A tyrosine, set in a short loop between two cysteines, marked the binding site on the target, a zinc finger CHCC-type domain-containing protein from Pseudomonadota. The starting binder was a helical minibinder of 86 residues. All structures and binding outcomes described here were computed predictions, and none was measured.

Target sequence: MTEHKDLRANFIEITATDLPLQCPMPSMSKWNAHPRVYLPIIKQHGHAKCPYCGTEYKLVGPLPTGHH

Starting binder sequence: SPREMEEERLLMDLFEYSGLYLNARDIGNPRLAREAFRELIEVARRAKRKISEEKIRRFFRRMKRMGFGDAEERLELVLKVLREVQ

Modelled complex:
Amino acid sequence: MTEHKDLRANFIEITATDLPLQCPMPSMSKWNAHPRVYLPIIKQHGHAKCPYCGTEYKLVGPLPTGHH
Amino acid sequence: SPREMEEERLLMDLFEYSGLYLNARDIGNPRLAREAFRELIEVARRAKRKISEEKIRRFFRRMKRMGFGDAEERLELVLKVLREVQ
């Protein structure tokens, strides 16, 4: 069974496997109104809001293991 | 106009590839960061010939006002790259 990201109005939970975060995400079934854009969720402490569509994302779970 | 459409595409590409580079770096994916940087250089070469620095700054300020919180960091990277190309 394939997990589909929930598109409810509050937020979409993502994990490190979804990075770099783009809106709309590849797993979403359709574009609608805006170009694909990358959102700086790591620098924003695990939260991002797409300025085009207002979709909100929250990064949960373990972070990537790489260090800079 | 076709020229304005090309300029908008180049501006958006500058914004997107700088954003991809910075995000790939932050997650520790050096292969993706190198690929993003290569694309950024190609776009910057074309943008330098066609778009004033003033227009580039204006576009990135607009993106900041829209809500892209890293727009200033992207601009800083883009301006550094523009000084290096050609």

That tyrosine, target Tyr52, lay against binder helix 3 and the loop after it. Binder helices 1 and 2 met target Pro20, while helix 1, the same loop and helix 4 lined the target stretch from Val37 to Lys43. Each variant was made from the working design, meaning the best binder up to that point, and compared with it.

## Variant 1: Ile27His

With Ile27His, the binder's engagement with the target was predicted to be severely impaired. Ile27, in helix 1, had rested against target Leu19 and Pro20. No reliable bound arrangement emerged for the variant, so its contacts were unknown, but a polar imidazole ring plausibly suited this nonpolar patch less well than isoleucine did. The change was dropped.

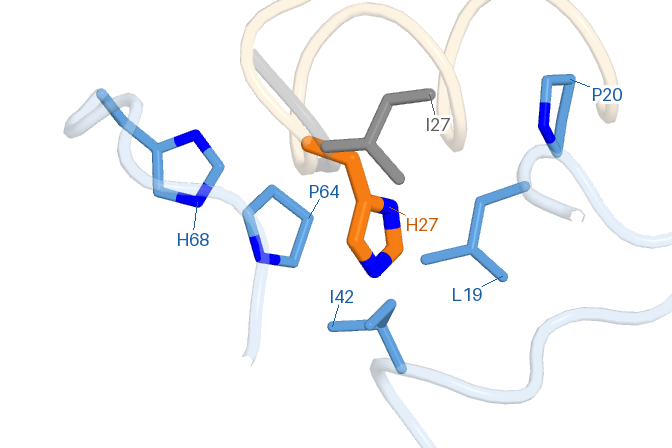
Ile27His laid onto the earlier pose, with the old side chain in gray, the new one in orange, and target Leu19, Pro20, Ile42, Pro64 and His68 in blue. Here and below, any dashes link polar atoms that lie close in one sampled model; the discussion ignores those that don't recur across predictions.

## Variant 2: Phe68Arg

The Phe68Arg variant was set against the working design, and its predicted binding was far inferior. From the loop after helix 3, Phe68 had nestled among target Val37, Leu39, Pro51 and Tyr52. The variant could not be placed with confidence, probably because arginine brought a charge into a hydrophobic pocket that offered little to compensate for it. Phe68 stayed.

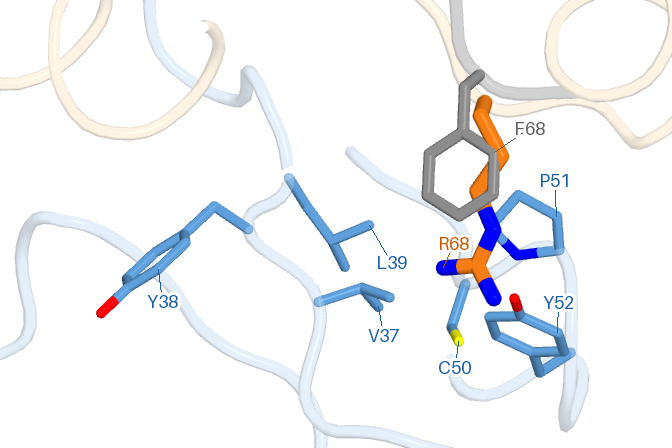
Phe68Arg overlaid on the earlier pose, among target Val37, Tyr38, Leu39, Cys50, Pro51 and Tyr52.

## Variant 3: Leu20Met/Met66Glu

Predicted binding, given Leu20Met/Met66Glu, dropped sharply. Leu20 in helix 1 had lain against target Pro20 and Tyr38, and Met66 in helix 3 against target Pro51 and Tyr52. The variant gave no dependable complex. Either a more flexible chain at position 20 or a new charge at 66 could have disturbed nonpolar packing, and neither change was kept.

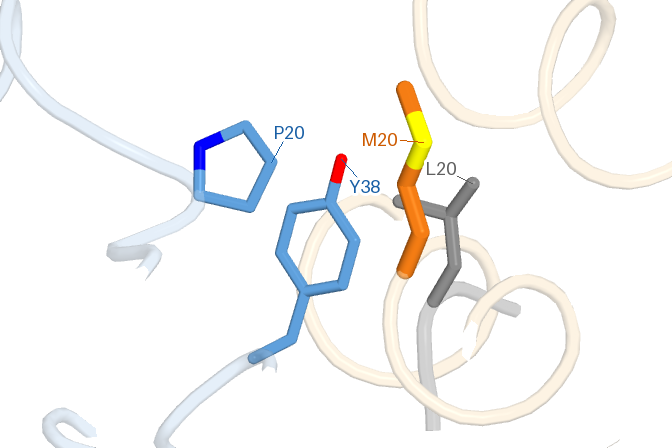
Leu20Met beside target Pro20 and Tyr38.

## Variant 4: Glu16Val/Leu20Tyr

Once the binder took on Glu16Val/Leu20Tyr, its engagement was expected to be greatly weakened. In helix 1, Glu16 had contacted target Val37, and Leu20 target Pro20 and Tyr38. The variant's position on the target was uncertain. Tyrosine may have been too bulky for the leucine's place, and valine is both shorter than glutamate and less favorable in a helix. The pair was discarded.

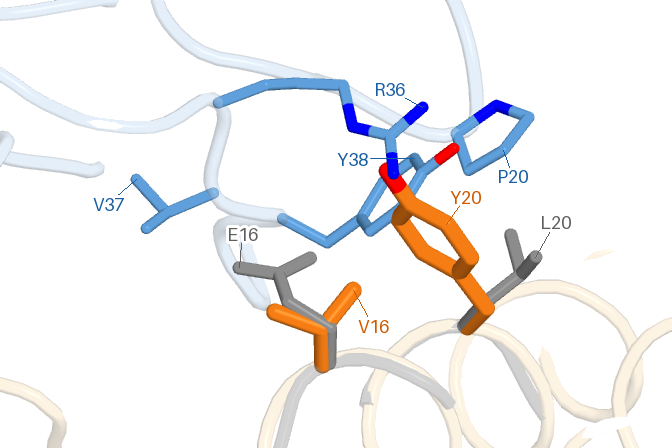
Glu16Val/Leu20Tyr laid onto the earlier pose, with target Pro20, Arg36, Val37 and Tyr38.

## Variant 5: Gly67Ile

Compared with the working design, Gly67Ile was far inferior in modelled binding. Gly67 had only grazed target Pro51, and no trustworthy placement was found with isoleucine. So light a contact did not explain the loss. Glycine may have allowed a backbone turn that positioned neighboring binder Phe68, or there may have been no room for a branched side chain. Glycine was retained.

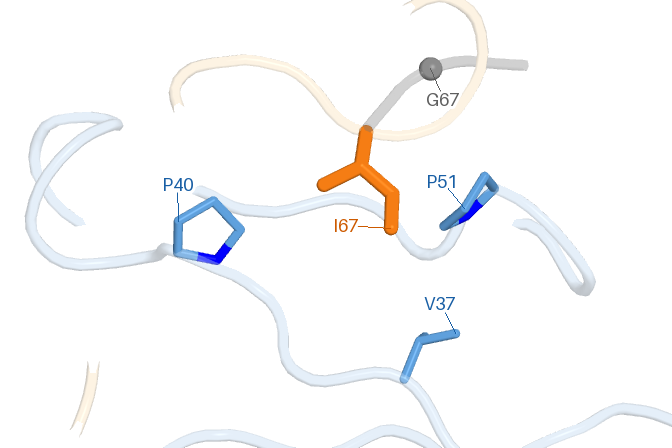
Gly67Ile with target Val37, Pro40 and Pro51.

## Variant 6: Met66Glu

Given Met66Glu alone, computed binding fell steeply. Methionine had covered target Pro51 and Tyr52, whereas glutamate left the complex poorly defined. The likely cost was stripping water from a carboxylate to press it against those rings. This change was thus sufficient for a loss like that of variant 3, which left the effect of Leu20Met unknown. Met66 stayed.

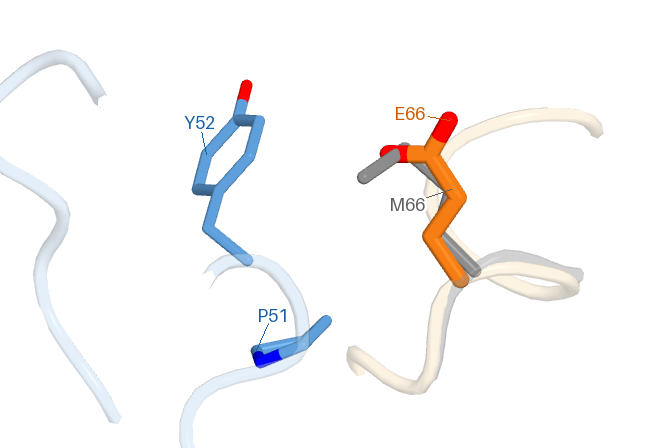
Met66Glu overlaid on the earlier pose, next to target Pro51 and Tyr52.

## Variant 7: Leu32Asn

With Leu32Asn, engagement was predicted to be badly impaired. Leu32 had reached from helix 2 to target Pro20, which binder Leu20 and Ile27 also touched. The variant had no convincing bound position, suggesting that a polar amide could not stand in for leucine in this hydrophobic cluster. The starting binder remained the working design.

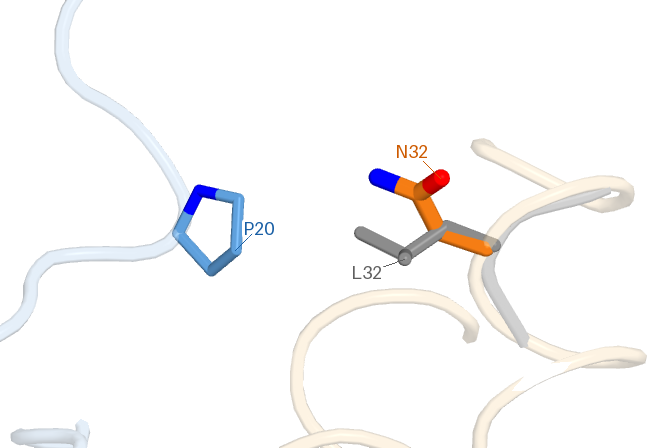
Leu32Asn laid onto the earlier pose, beside target Pro20.

## Variant 8: Met63His

The Met63His variant was set against the working design, and its predicted binding was far superior. This helix 3 position only brushed target Tyr52, both as methionine and as histidine, so the contacts did not account for the gain. A compact ring able to form hydrogen bonds may have been a better neighbor for the tyrosine. Met63His was carried forward.

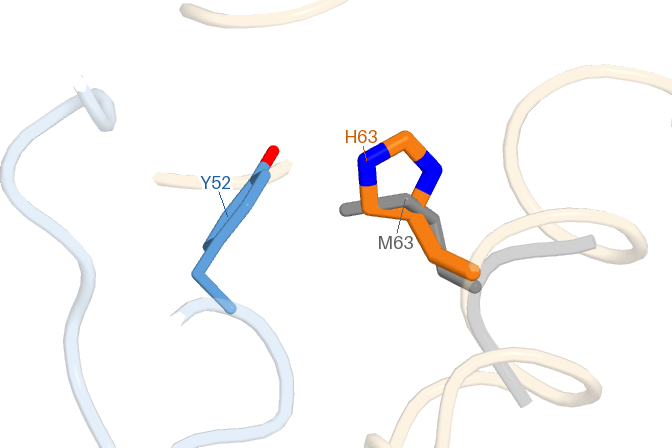
Met63His beside target Tyr52.

## Variant 9: Glu16Tyr/Glu73Asp

Modelled binding, given Glu16Tyr/Glu73Asp, dropped heavily. In the working design, Glu16 lay against target Val37 and now also hydrogen-bonded to the backbone of target Tyr38, while Glu73 in helix 4 scarcely reached target Lys43. The variant could not be positioned reliably. A large ring at position 16 might have crowded the target backbone, although the shorter acid at 73 could also have contributed. Both changes were dropped.

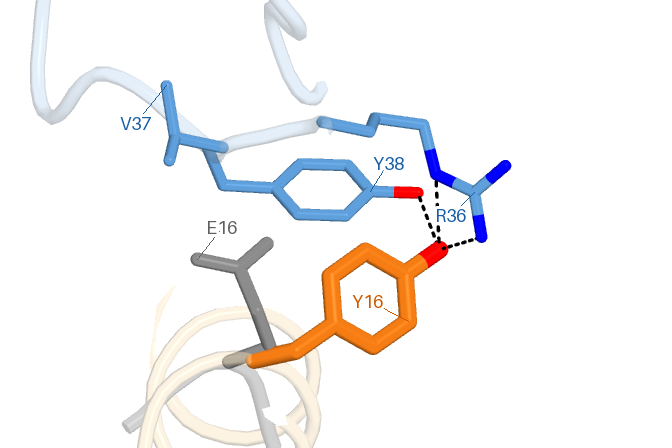
Glu16Tyr with target Arg36, Val37 and Tyr38.

## Variant 10: Asp26Leu/Asn29Glu

When the binder took on Asp26Leu/Asn29Glu, its expected engagement was much poorer. Asp26 in helix 1 had touched target Ile42 and formed a salt bridge with target Lys43, while loop residue Asn29 had no consistent partner. No credible complex emerged. Leucine could not keep the salt bridge, a plausible cause, but its effect was not separated from that of Asn29Glu. Neither was kept.

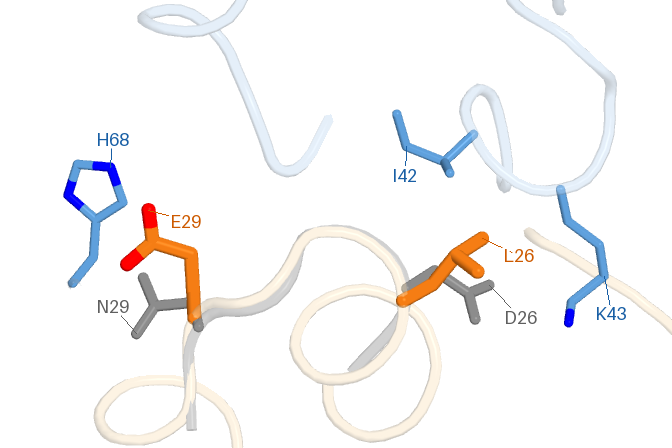
Asp26Leu/Asn29Glu overlaid on the earlier pose, with target Ile42, Lys43 and His68.

## Variant 11: Gly69Val/Lys80Arg

Against the working design, Gly69Val/Lys80Arg was superior in predicted binding. Gly69, in the loop after helix 3, had hardly met target Gln44, and valine now packed against it. Position 80 in helix 4 made no lasting target contact as either lysine or arginine. The added packing was the more visible explanation, though neither change was tested alone. Both joined Met63His in the working design.

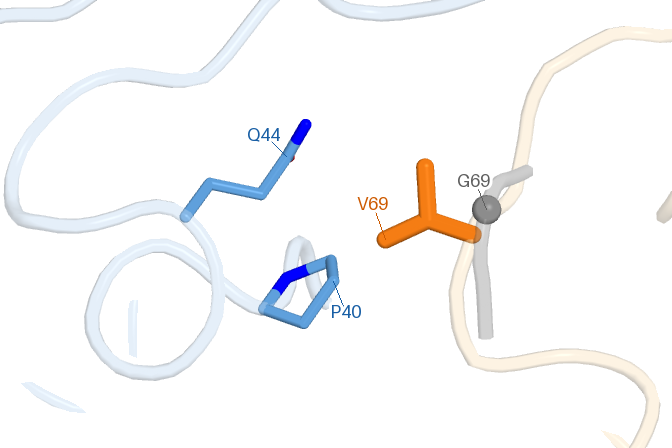
Gly69Val with target Pro40 and Gln44.

## Variant 12: Asn29Asp/Val78Thr

Given Asn29Asp/Val78Thr, computed binding fell sharply. Neither loop residue Asn29 nor Val78 in helix 4 had been in steady contact with the target, yet the variant had no well-defined bound position. The contacts offered no explanation, and an indirect effect on the binder's loop shape or helix packing was only a possibility. The pair was set aside.

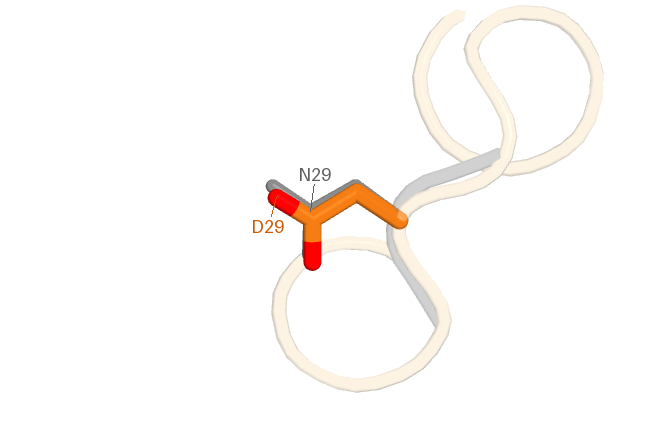
Asn29Asp laid onto the earlier pose, with no target residue near enough to be drawn.

## Variant 13: Glu16Ile/Ile27Thr

With Glu16Ile/Ile27Thr, engagement was predicted to be strongly impaired. Glu16 had contacted target Val37 and the Tyr38 backbone, and Ile27 had leaned on target Leu19, Pro20 and Pro64. The new contacts could not be established. An isoleucine side chain cannot form hydrogen bonds, and threonine, like histidine before it, put a polar group at position 27, so either change could have been costly. Both were discarded.

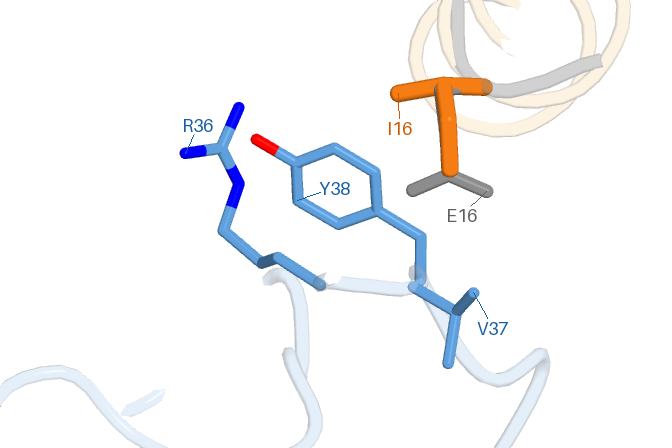
Glu16Ile overlaid on the earlier pose, with target Arg36, Val37 and Tyr38.

## Variant 14: Leu32Phe/Arg74Lys

The Leu32Phe/Arg74Lys variant was compared with the working design, and its modelled binding was far inferior. Leu32 had sat against target Pro20, and Arg74 in helix 4 had hydrogen-bonded to the backbone of target Tyr38. Although hydrophobicity and charge were conserved, no reliable complex resulted. Phenylalanine may have fitted poorly, or lysine may have lacked arginine's reach and bonding geometry. Neither was adopted.

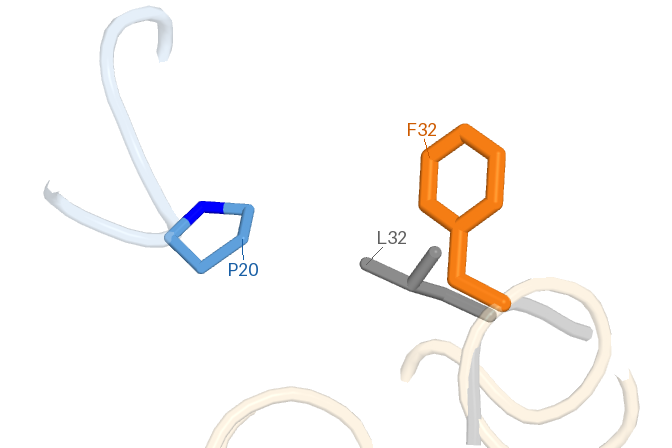
Leu32Phe laid onto the earlier pose, beside target Pro20.

## Variant 15: Asn23Met/Met66Leu

Predicted binding, given Asn23Met/Met66Leu, dropped. Asn23 in helix 1 had skimmed target Pro20 and the stretch from Tyr38 to Ile41, and methionine settled more firmly on Tyr38, Leu39 and Pro40. Meanwhile, Leu66 only grazed target Pro51 and Tyr52, where the longer methionine had packed. The loss at 66 may have outweighed the added contact at 23, or that contact may itself have been unhelpful. The working design was unchanged.

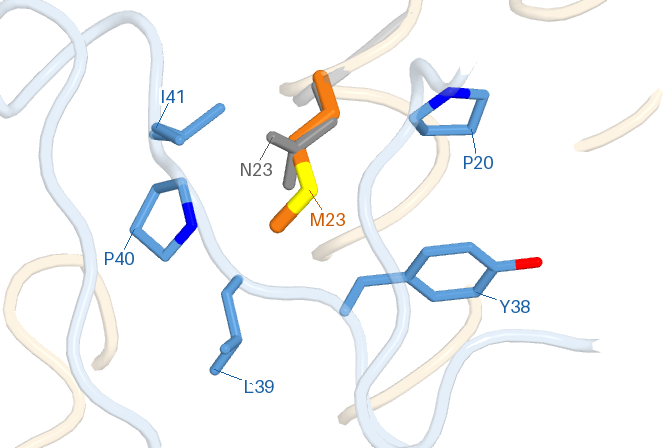
Asn23Met with target Pro20, Tyr38, Leu39, Pro40 and Ile41.

## Variant 16: Glu16Asn/Lys50Val

Once the binder took on Glu16Asn/Lys50Val, its engagement was predicted to be enhanced. Glu16 had touched target Val37 and bonded to the Tyr38 backbone. Asn16 instead hydrogen-bonded to the backbone of target Arg36 and rested against Tyr38. Binder position 50, in helix 2, had no regular target contact before or after. A short, neutral amide, able both to donate and to accept hydrogen bonds, plausibly suited this stretch of backbone, but an indirect contribution from Lys50Val could not be excluded. Both changes were carried forward.

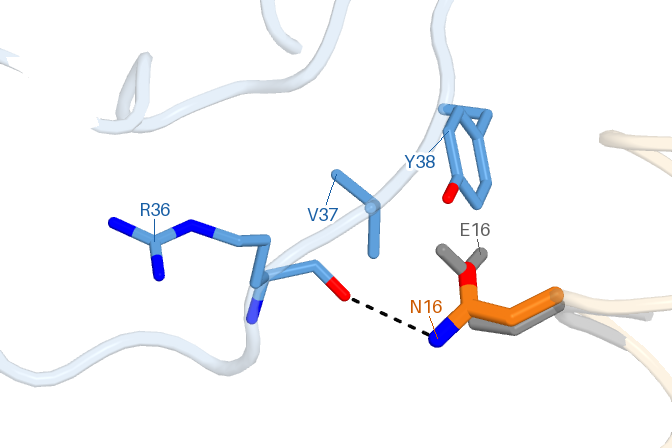
Glu16Asn with target Arg36, Val37 and Tyr38.

## Variant 17: Val69Leu/Asp70Val

Set against the working design, Val69Leu/Asp70Val was far inferior in computed binding. In the binder loop, Val69 had met target Gln44, and Asp70 had lain against target Pro40 and Lys43. The variant's placement was unresolved. Removing a negative charge near the lysine, or crowding the loop that carried binder Phe68, might have been responsible. The pair was dropped.

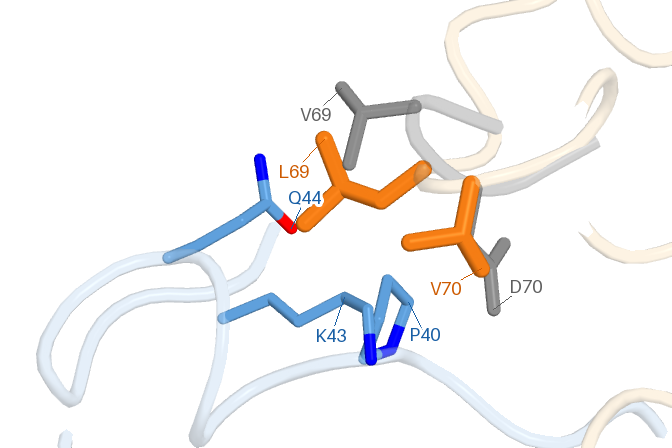
Val69Leu/Asp70Val overlaid on the earlier pose, with target Pro40, Lys43 and Gln44.

## Variant 18: Met12Gln/His63Phe

Given Met12Gln/His63Phe, predicted binding fell steeply. Position 12 in helix 1 stayed against target Pro35 as glutamine. His63 by this stage both packed against target Tyr52 and hydrogen-bonded to it, and phenylalanine kept the packing but lost the bond. Together with the earlier gain over methionine, this suggested that histidine's polar ring mattered, although Met12Gln could have shared in the loss. Neither change was kept.

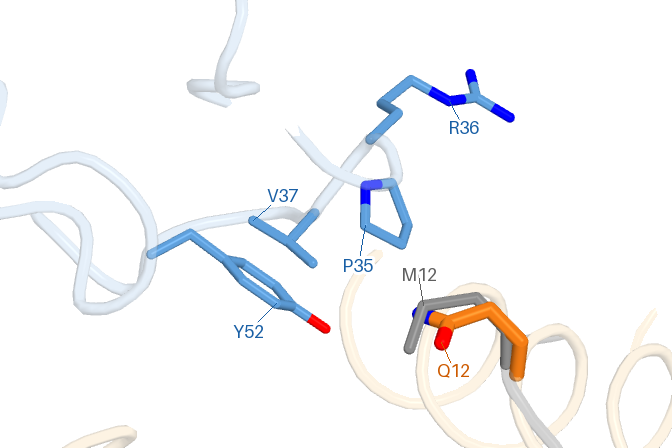
Met12Gln with target Pro35, Arg36, Val37 and Tyr52.

## The resulting design

The best design overall carried Glu16Asn/Lys50Val/Met63His/Gly69Val/Lys80Arg. Its predicted binding was far better than that of the starting binder, and its interface was modelled with confidence.

Final binder sequence: SPREMEEERLLMDLFNYSGLYLNARDIGNPRLAREAFRELIEVARRAKRVISEEKIRRFFRRHKRMGFVDAEERLELVLRVLREVQ

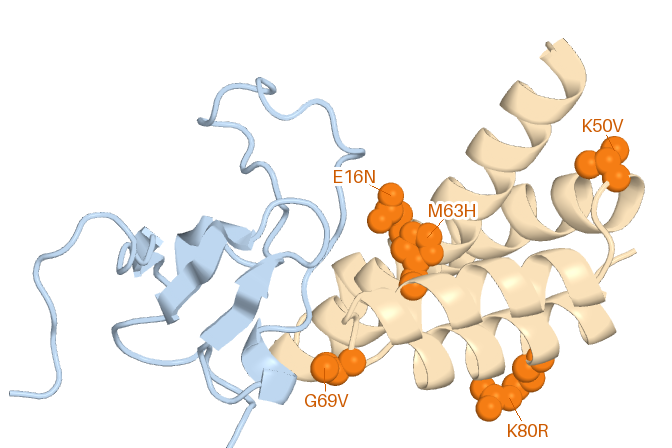
The whole final complex, with the target in pale blue, the binder in pale orange and the side chains that differ from the start as orange spheres.

## What the target wanted from a binder

The predictions favored two hydrophobic clusters. In one, binder Phe68 sat among target Val37, Leu39, Pro51 and Tyr52, with binder Met66 alongside. In the other, binder Leu20, Ile27 and Leu32 gathered around target Pro20. Single changes that put a charge at 66 or 68, or a polar group at 27 or 32, each caused a large predicted loss. The case for leucine at 20 rested only on paired changes.

Around these clusters, the favored polar residues had specific partners. Histidine at 63, beside target Tyr52, gave the only gain traced to a single change. With support only from paired changes, the models also favored Asn16 and Arg74 for hydrogen bonds to the target backbone at Arg36 and Tyr38, the acids Asp26, Asp70 and Glu73 around target Lys43, and Val69 against target Gln44.

The predictions argued against replacing binder Gly67 with a bulky residue and, less directly, against hydrophobic or aromatic side chains at 16 and aromatic rings at 20 or 32. Even conservative swaps and changes away from the interface sometimes fared badly. Overall, they favored preserving the nonpolar packing and the loop glycine while refining the contacts at their edges.